# Fitting a nanobody to glutathione S-transferase GstA

A tyrosine on a helix, with both hydrophobic and charged side chains around it, marks this site on glutathione S-transferase GstA from Enterobacteriaceae. The binder is a nanobody (VHH). All structures and binding effects here are computed rather than measured, and may be mistaken.

Target sequence, possibly a single domain: MRSWRRKLQYIDESLQDKQWLNGHRFTIADGYLFTVLRWAYAVKLNMEGYRHIEAWMKHIAARPSVAAALEAEGLK

Starting nanobody: DVQLVESGGGLVQPGGSLRLSCAASGRTDSIYVMGWFRQAPGKEREFIGAISLLLRITYYAVSEKGRFTISRDNSKNTLYLQMNSLRPEDTAVYYCAASDRLFYPERAEAYDYWGQGTLVTVSS

Predicted starting complex, target first:
Amino acid sequence: MRSWRRKLQYIDESLQDKQWLNGHRFTIADGYLFTVLRWAYAVKLNMEGYRHIEAWMKHIAARPSVAAALEAEGLK
Amino acid sequence: DVQLVESGGGLVQPGGSLRLSCAASGRTDSIYVMGWFRQAPGKEREFIGAISLLLRITYYAVSEKGRFTISRDNSKNTLYLQMNSLRPEDTAVYYCAASDRLFYPERAEAYDYWGQGTLVTVSS
Repeated sequence: MRSWRRKLQYIDESLQDKQWLNGHRFTIADGYLFTVLRWAYAVKLNMEGYRHIEAWMKHIAARPSVAAALEAEGLK
Repeated sequence: DVQLVESGGGLVQPGGSLRLSCAASGRTDSIYVMGWFRQAPGKEREFIGAISLLLRITYYAVSEKGRFTISRDNSKNTLYLQMNSLRPEDTAVYYCAASDRLFYPERAEAYDYWGQGTLVTVSS
């Protein structure tokens, strides 16, 4: 529990003032991290207080390709 | 601001079913979580379930597993609560809630917007 909380804090600090992980453009790394963090929300890990992660998640999820992928997975 | 309006409440016999609706209007672009709570007289507000609209994740309170189903109309910001096999202890005011945050759907304090509620009475 404590080790992945520190990983979340590291990620959160790394995302400060960034729309993308590399700071320049959306890459496959953003898609992969989004998937991992979405699972963290799904298993009810404490994600409260990681404001940069939240902002980044909202930004990534708003991309048409990501929104379409989430829609396809939400289909039964 | 966001406005939430619940509907579909009423009187129903034990064993019956009801479908509640929650219509969201206003600045709904930033609503990422919508949920259902209920409050019986003299009791604390109880979490029923929620949907993370952004992440496509559905949550249910452990106690409501199997009888209640939450769903959403993708074309509109309308949340539904299908309640089956209703019992007198389900009598309560049912509230819709919404948040522009992504986490802690069971915590009422995390929700910024609330409807005025719709009464469900289960009695013979």

Numbering is sequential along each chain and follows no antibody scheme. At the start, the binder's CDR2 loop lies against target F34, R38 and Y41 and reaches L70 and E71, while CDR3 meets target Y41, E48, E54 and K58. Each mutant is made from the working design, the best so far, and its mutations are carried forward only if it ranks higher.

## 1. I57V and Y104P

Binder I57 rests on target R38, Y41 and A42, while binder Y104 grazes target E48. What do I57V and Y104P do?

Result: The mutant ranks lower. It has no reliable modelled placement, so contacts cannot show whether the shorter valine or the rigid proline is responsible.

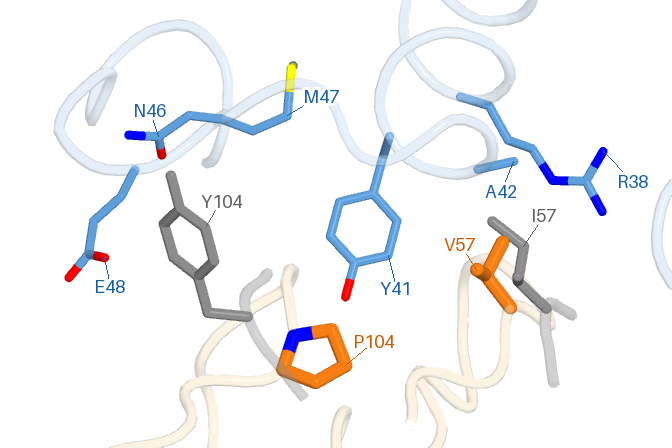
I57V and Y104P near target R38, Y41, A42 and E48, with old side chains gray, new ones orange and target residues blue. The close-ups each come from a single predicted structure, whose polar contacts are dashed; only those that persist from model to model count as bonds in the text.

## 2. T58L and P105T

Neither T58 in CDR2 nor P105 in CDR3 touches the target consistently. How do T58L and P105T fare?

Result: Predicted affinity rises, and both mutations are kept. Binder L58 and I51 now lie against target L75, and binder R56 gains a hydrogen bond between its backbone and that of target K76. T105 makes no lasting contact. A new hydrophobic patch is a plausible reason, though the leucine is not tested alone.

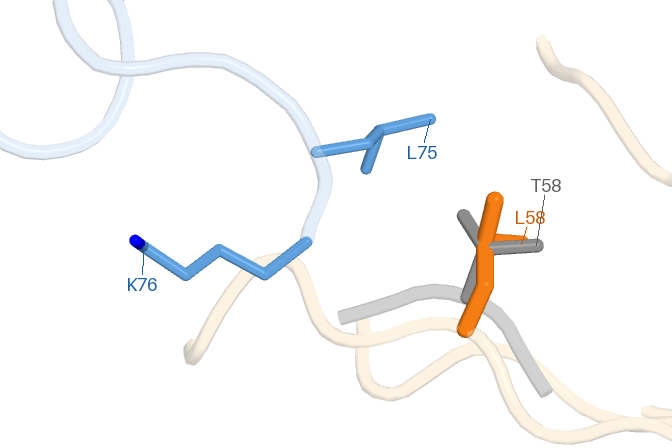
T58L beside target L75 and K76.

## 3. Y59L and Y104P

Binder Y59 hydrogen-bonds to the backbone of target Y41, and both it and binder Y104 lean on target K44. What follows from Y59L with Y104P?

Result: The pair is predicted to be damaging. L59 only brushes target Y41, while P104 contacts that tyrosine and makes a backbone hydrogen bond to it. Binder L55 loses target Y41 and binder I57 loses target A42, so looser CDR2 packing may outweigh the gains in CDR3.

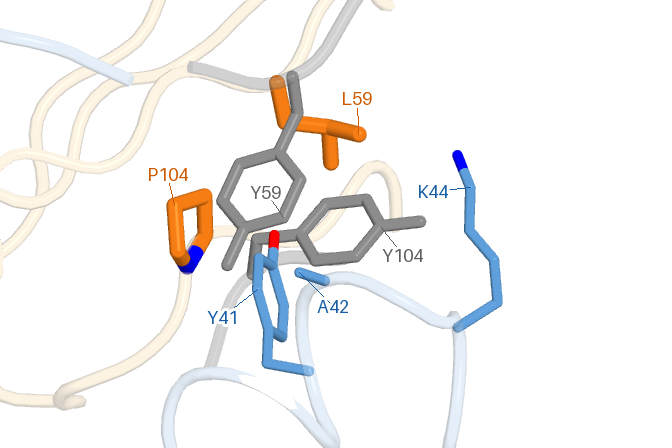
Y59L and Y104P with target Y41, A42 and K44.

## 4. L53W, L58I, Y104I and T105P

Binder L58 touches target L75 and binder Y104 touches target K44, while binder L53 and T105 have no regular partner. What comes of L53W, L58I, Y104I and T105P?

Result: The ranking hardly moves, and the working design stays. I58 still meets target L75, I104 makes a backbone hydrogen bond to target K44, and W53 and P105 remain unengaged. Isoleucine probably fills the same hydrophobic role as leucine at position 58.

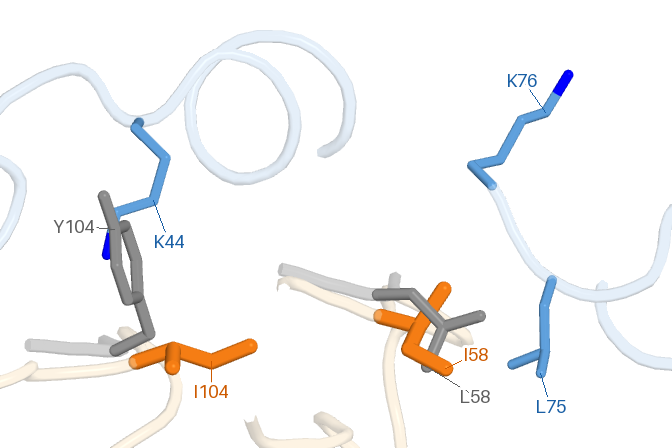
L58I and Y104I with target K44, L75 and K76.

## 5. I57E, L102M, F103M and Y104S

Binder I57 contacts target Y41 and A42. In CDR3, L102 meets target Y41, E54, M57 and K58, F103 meets target M47 and E48, and Y104 meets target K44. How do I57E, L102M, F103M and Y104S compare?

Result: Predicted affinity falls sharply, and no dependable complex emerges. Placing a charge at a packed position while removing two aromatic rings may be costly, but the effects cannot be separated.

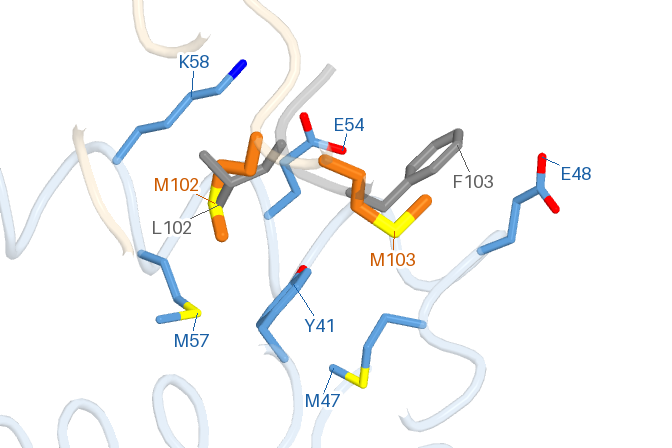
L102M and F103M among target Y41, M47, E54 and M57.

## 6. L58E and R101K

Binder L58 sits against target L75. Binder R101 forms a salt bridge with target E54, close to the positive target R51. What is the effect of L58E and R101K?

Result: This mutant ranks far lower, and its position on the target is uncertain. Lysine preserves the charge at 101, so the likelier cause is glutamate, which is costly to strip of water beside a leucine.

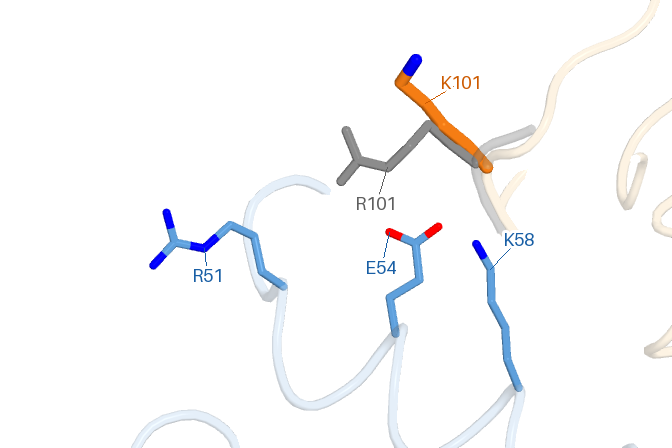
R101K with target R51, E54 and K58.

## 7. Y32S, S52N, Y104P and A110D

Binder Y32, in CDR1, rests on target K58, and binder Y104 on target K44. Binder S52 and A110 lack stable contacts. Where do Y32S, S52N, Y104P and A110D lead?

Result: The combination is predicted to be advantageous and becomes the working design. N52 now meets target Y41, and binder F103 gains target Y41 and M57. That packing may outweigh the faded contacts at 32 and 104 and the like charges of D110 and target E48. No single mutation can take the credit.

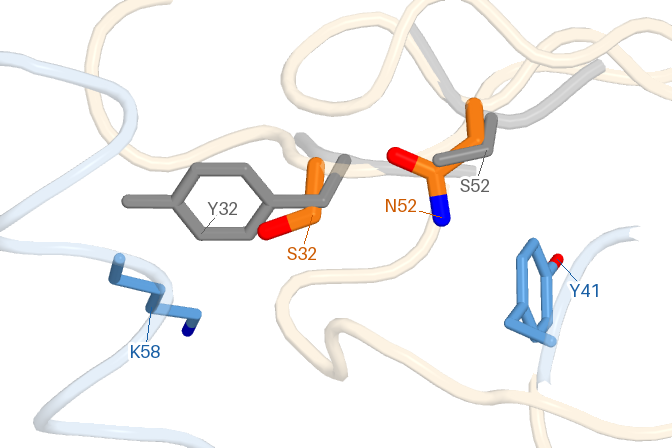
Y32S and S52N with target Y41 and K58.

## 8. N52H, L55F, F103Y and T105A

In CDR2, N52 touches target Y41, and L55 nestles against target F34, R38 and Y41. In CDR3, F103 contacts target Y41, M47 and M57, and T105 skims target E48. What happens with N52H, L55F, F103Y and T105A?

Result: Predicted affinity falls steeply, with no convincing arrangement of the chains. Enlarging several neighbours of target Y41 at once may crowd it.

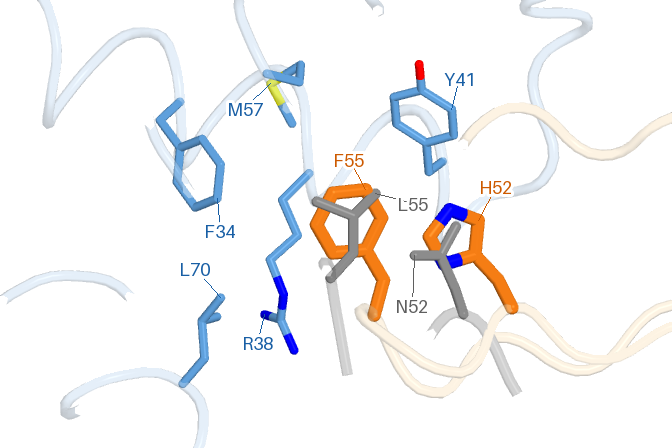
L55F and N52H near target F34, R38 and Y41.

## 9. L55Y, I57V, T105S and D110T

Binder L55 and I57 together cover target F34, R38, Y41 and A42, while binder T105 and D110 lie near target E48. How does the design respond to L55Y, I57V, T105S and D110T?

Result: The set is predicted to be severely damaging. No trustworthy placement is found, although a charge repulsion is removed. Disturbed CDR2 packing is one possible explanation.

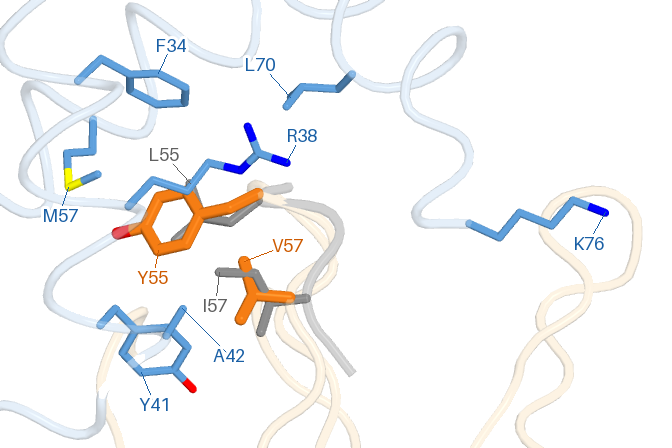
L55Y and I57V with target F34, R38, Y41 and A42.

## 10. L55W, I57A, R101K and L102V

Binder L55 and I57 cover that same helix. Binder R101 now pairs with target E48, and binder L102 lies on target E54, M57 and K58. What about L55W, I57A, R101K and L102V?

Result: The mutations are predicted to be tolerated, ranking about level, and are not kept. W55 reaches target F34, R38, M57 and L70, while A57 loses contact. K101 touches target E48 without the salt bridge, and V102 retains the backbone hydrogen bond to target E54. Tryptophan's broad surface may compensate for the smaller side chains.

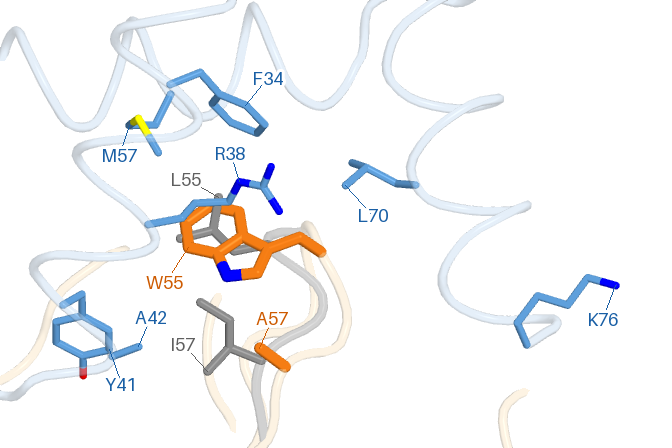
L55W and I57A among target F34, R38, Y41, M57 and L70.

## 11. N52D and I57V

Binder N52 and I57 both touch target Y41, and the isoleucine also meets target R38 and A42. What do N52D and I57V bring?

Result: The mutant ranks much lower and has no well-defined binding position. A negative charge beside the tyrosine ring may be unfavorable, though the valine could contribute too.

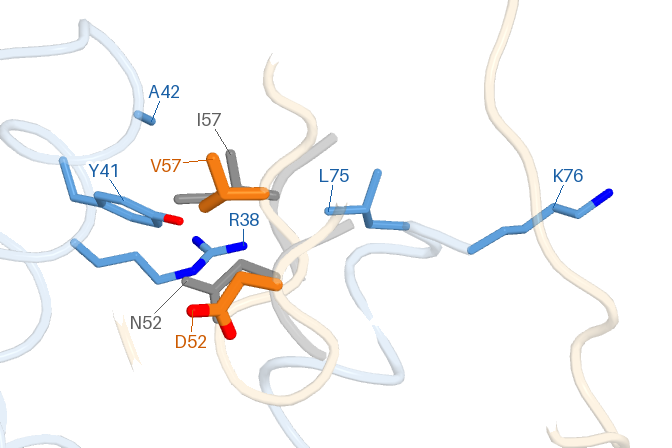
I57V and N52D near target R38, Y41 and A42.

## 12. R56Y and L102M

Binder R56 touches target L70, forms a salt bridge with target E71 and bonds to the backbone of target K76. Binder L102 contacts target E54, M57 and K58. How do R56Y and L102M fare?

Result: Predicted affinity falls. Y56 lies against target L70, E71 and G74 but loses the salt bridge and backbone bond. M102 keeps leucine's contacts, which suggests, without proving, that the loss of arginine matters more.

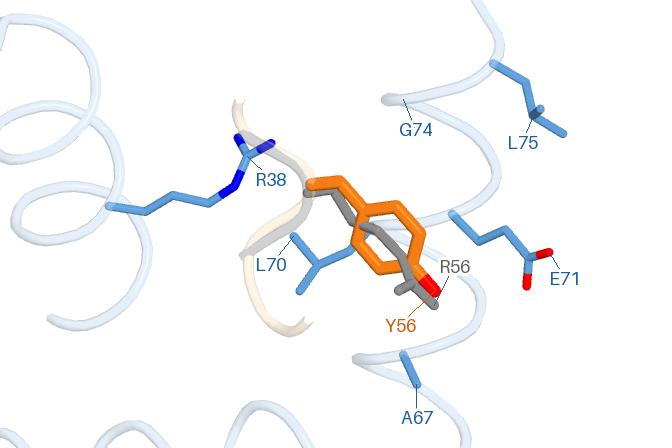
R56Y beside target L70, E71 and G74.

## 13. I51V and F103I

Binder I51 leans on target L75, and binder F103 on target Y41, M47 and M57. What changes with I51V and F103I?

Result: This pair ranks lower. V51 scarcely reaches target L75, and I103 contacts target M47 and E48 but no longer Y41 or M57. Either smaller side chain may leave hydrophobic surface less well covered.

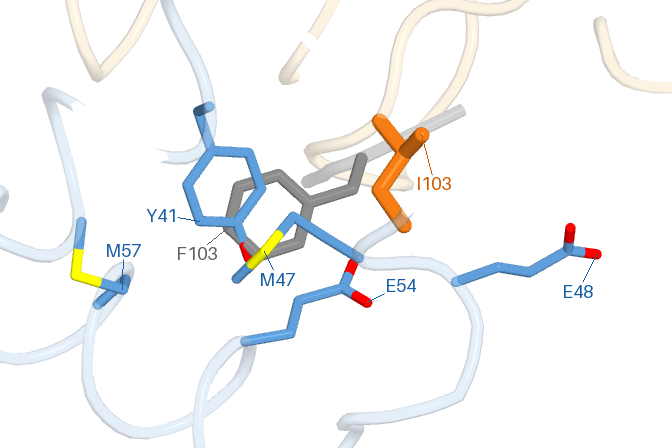
F103I with target Y41, M47, E48 and M57.

## 14. R56L and L102H

Binder R56 engages target L70, E71 and K76, while binder L102 rests on target E54, M57 and K58. What follows from R56L and L102H?

Result: Together they are predicted to be very damaging, and the complex cannot be modelled with confidence. Leucine cannot form a salt bridge at 56, and histidine brings a polar ring to 102. Either could account for the drop.

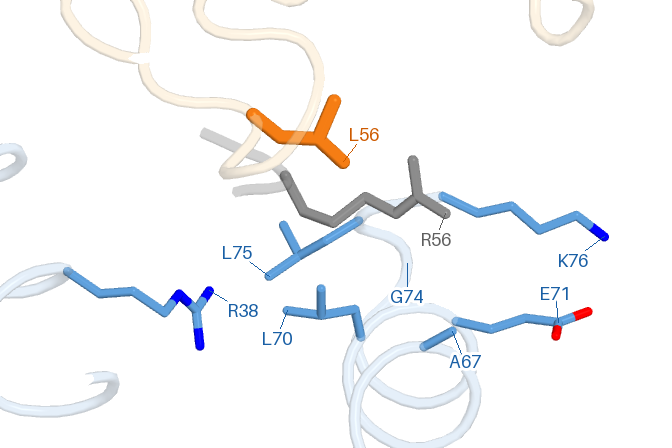
R56L near target L70, E71 and K76.

## 15. N52F and L102M

Binder N52 sits beside target Y41, and binder L102 against target E54, M57 and K58. Where does a mutant with N52F and L102M rank?

Result: It ranks far lower. Yet F52 still touches target Y41, and M102 keeps the old contacts while adding packing and a backbone hydrogen bond to that tyrosine. The contacts do not explain this outcome.

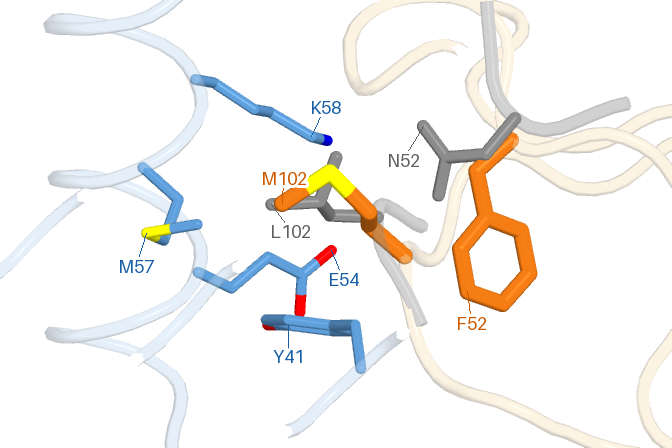
L102M and N52F with target Y41, E54, M57 and K58.

## 16. L55R and R107F

Binder L55 contacts target F34, R38 and Y41, and R107 in CDR3 forms a salt bridge with target E48. What do L55R and R107F do?

Result: Predicted affinity falls a long way, leaving no credible placement. Arginine at 55 would bring charge into a hydrophobic spot beside the positive target R38, while phenylalanine at 107 cannot keep the salt bridge. Both may contribute.

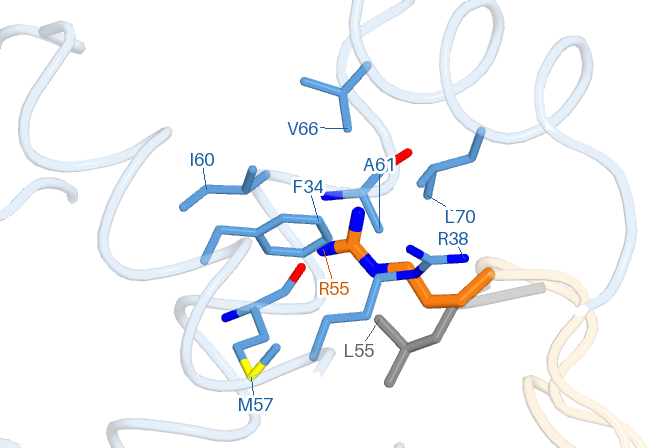
L55R laid onto the working design's pose, near target F34, R38, M57 and L70.

## 17. N52R, D100Y, L102N and D110K

Binder N52 touches target Y41. Binder D100 and L102 make backbone hydrogen bonds to target K58 and E54 respectively, and binder D110 lies near target E48. What comes of N52R, D100Y, L102N and D110K?

Result: The mutant ranks much lower, with no reliable bound structure. Lost hydrophobic packing at 102 or added bulk and charge at 52 could be responsible, but neither is tested alone.

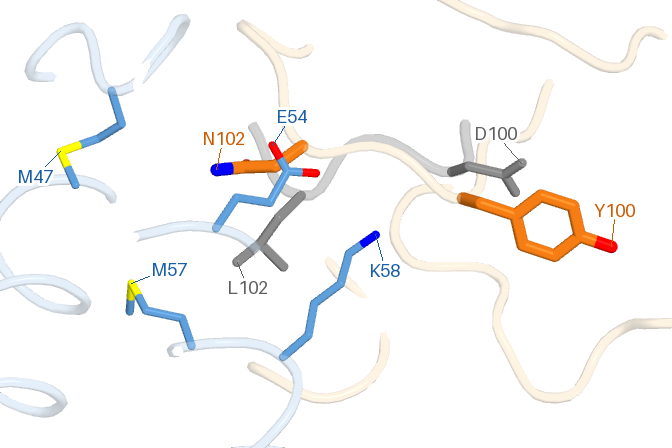
L102N and D100Y laid onto the working design's pose, with target M47, E54, M57 and K58.

## 18. Y59L and R101N

Binder Y59 now only grazes target K44, and binder R101 forms a salt bridge with target E48. What is the effect of Y59L and R101N?

Result: The mutant ranks higher, and both mutations are kept. L59 settles against target Y41, A42 and K44, N101 lightly touches target E48 and E54, and binder E106 gains a salt bridge with target K44. Unlike in mutant 3, Y59 has already lost its hydrogen bond, so replacing it may cost less. The accompanying mutation also differs, so this remains an inference.

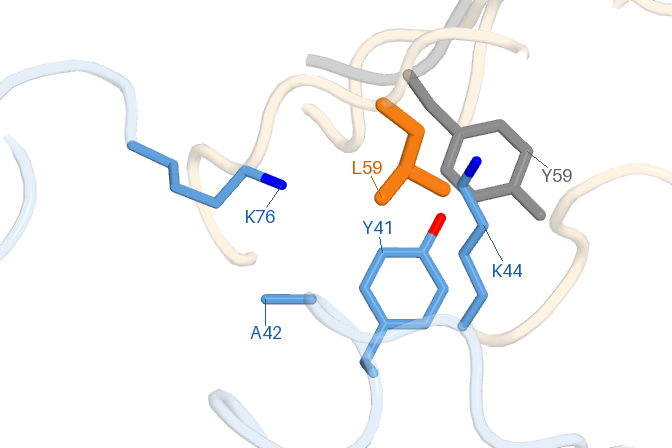
Y59L beside target Y41, A42 and K44.

## What does this target want from a binder?

Mutant 18 is the best design overall, carrying Y32S, S52N, T58L, Y59L, R101N, Y104P, P105T and A110D. It ranks far higher than the start, and its predicted interface is moderately confident.

Final sequence: DVQLVESGGGLVQPGGSLRLSCAASGRTDSISVMGWFRQAPGKEREFIGAINLLLRILLYAVSEKGRFTISRDNSKNTLYLQMNSLRPEDTAVYYCAASDNLFPTERAEDYDYWGQGTLVTVSS

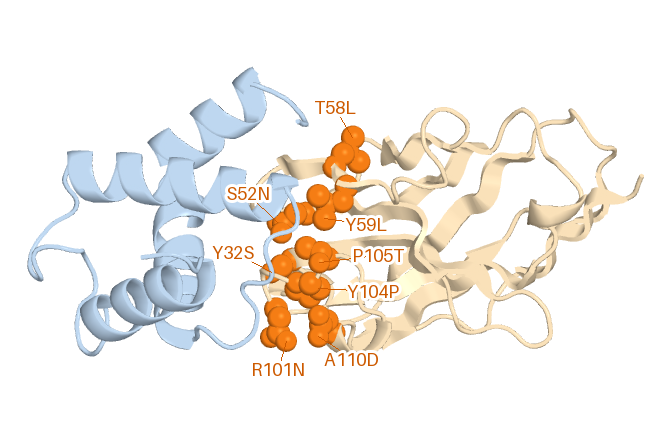
The whole final complex, with the target pale blue, the binder pale orange and side chains that differ from the start as orange spheres.

The predictions favor a largely hydrophobic CDR2. Binder L55, I57 and L59 cover the surface around target F34, R38, Y41 and A42, while binder I51 and L58 cover target L75. Tryptophan at 55 with alanine at 57 is tolerated in one combination, as is isoleucine at 58 in another. Small, neutral asparagine is favored at 52, where it hydrogen-bonds to target Y41, and arginine at 56, beside target E71.

In CDR3, the predictions favor leucine at 102 and phenylalanine at 103 against target E54 and M57. They are supported by backbone hydrogen bonds from binder positions 100, 102 and 104, and by glutamate at 106 pairing with target K44.

The predictions argue against charge at binder positions 52, 55, 57 and 58, rings at 52, polar residues or methionine at 102, and replacing R56 or F103. Every mutant carrying I57V also ranks lower. Because all these mutations come in combinations, the evidence is firmer for the overall pattern than for any one substitution.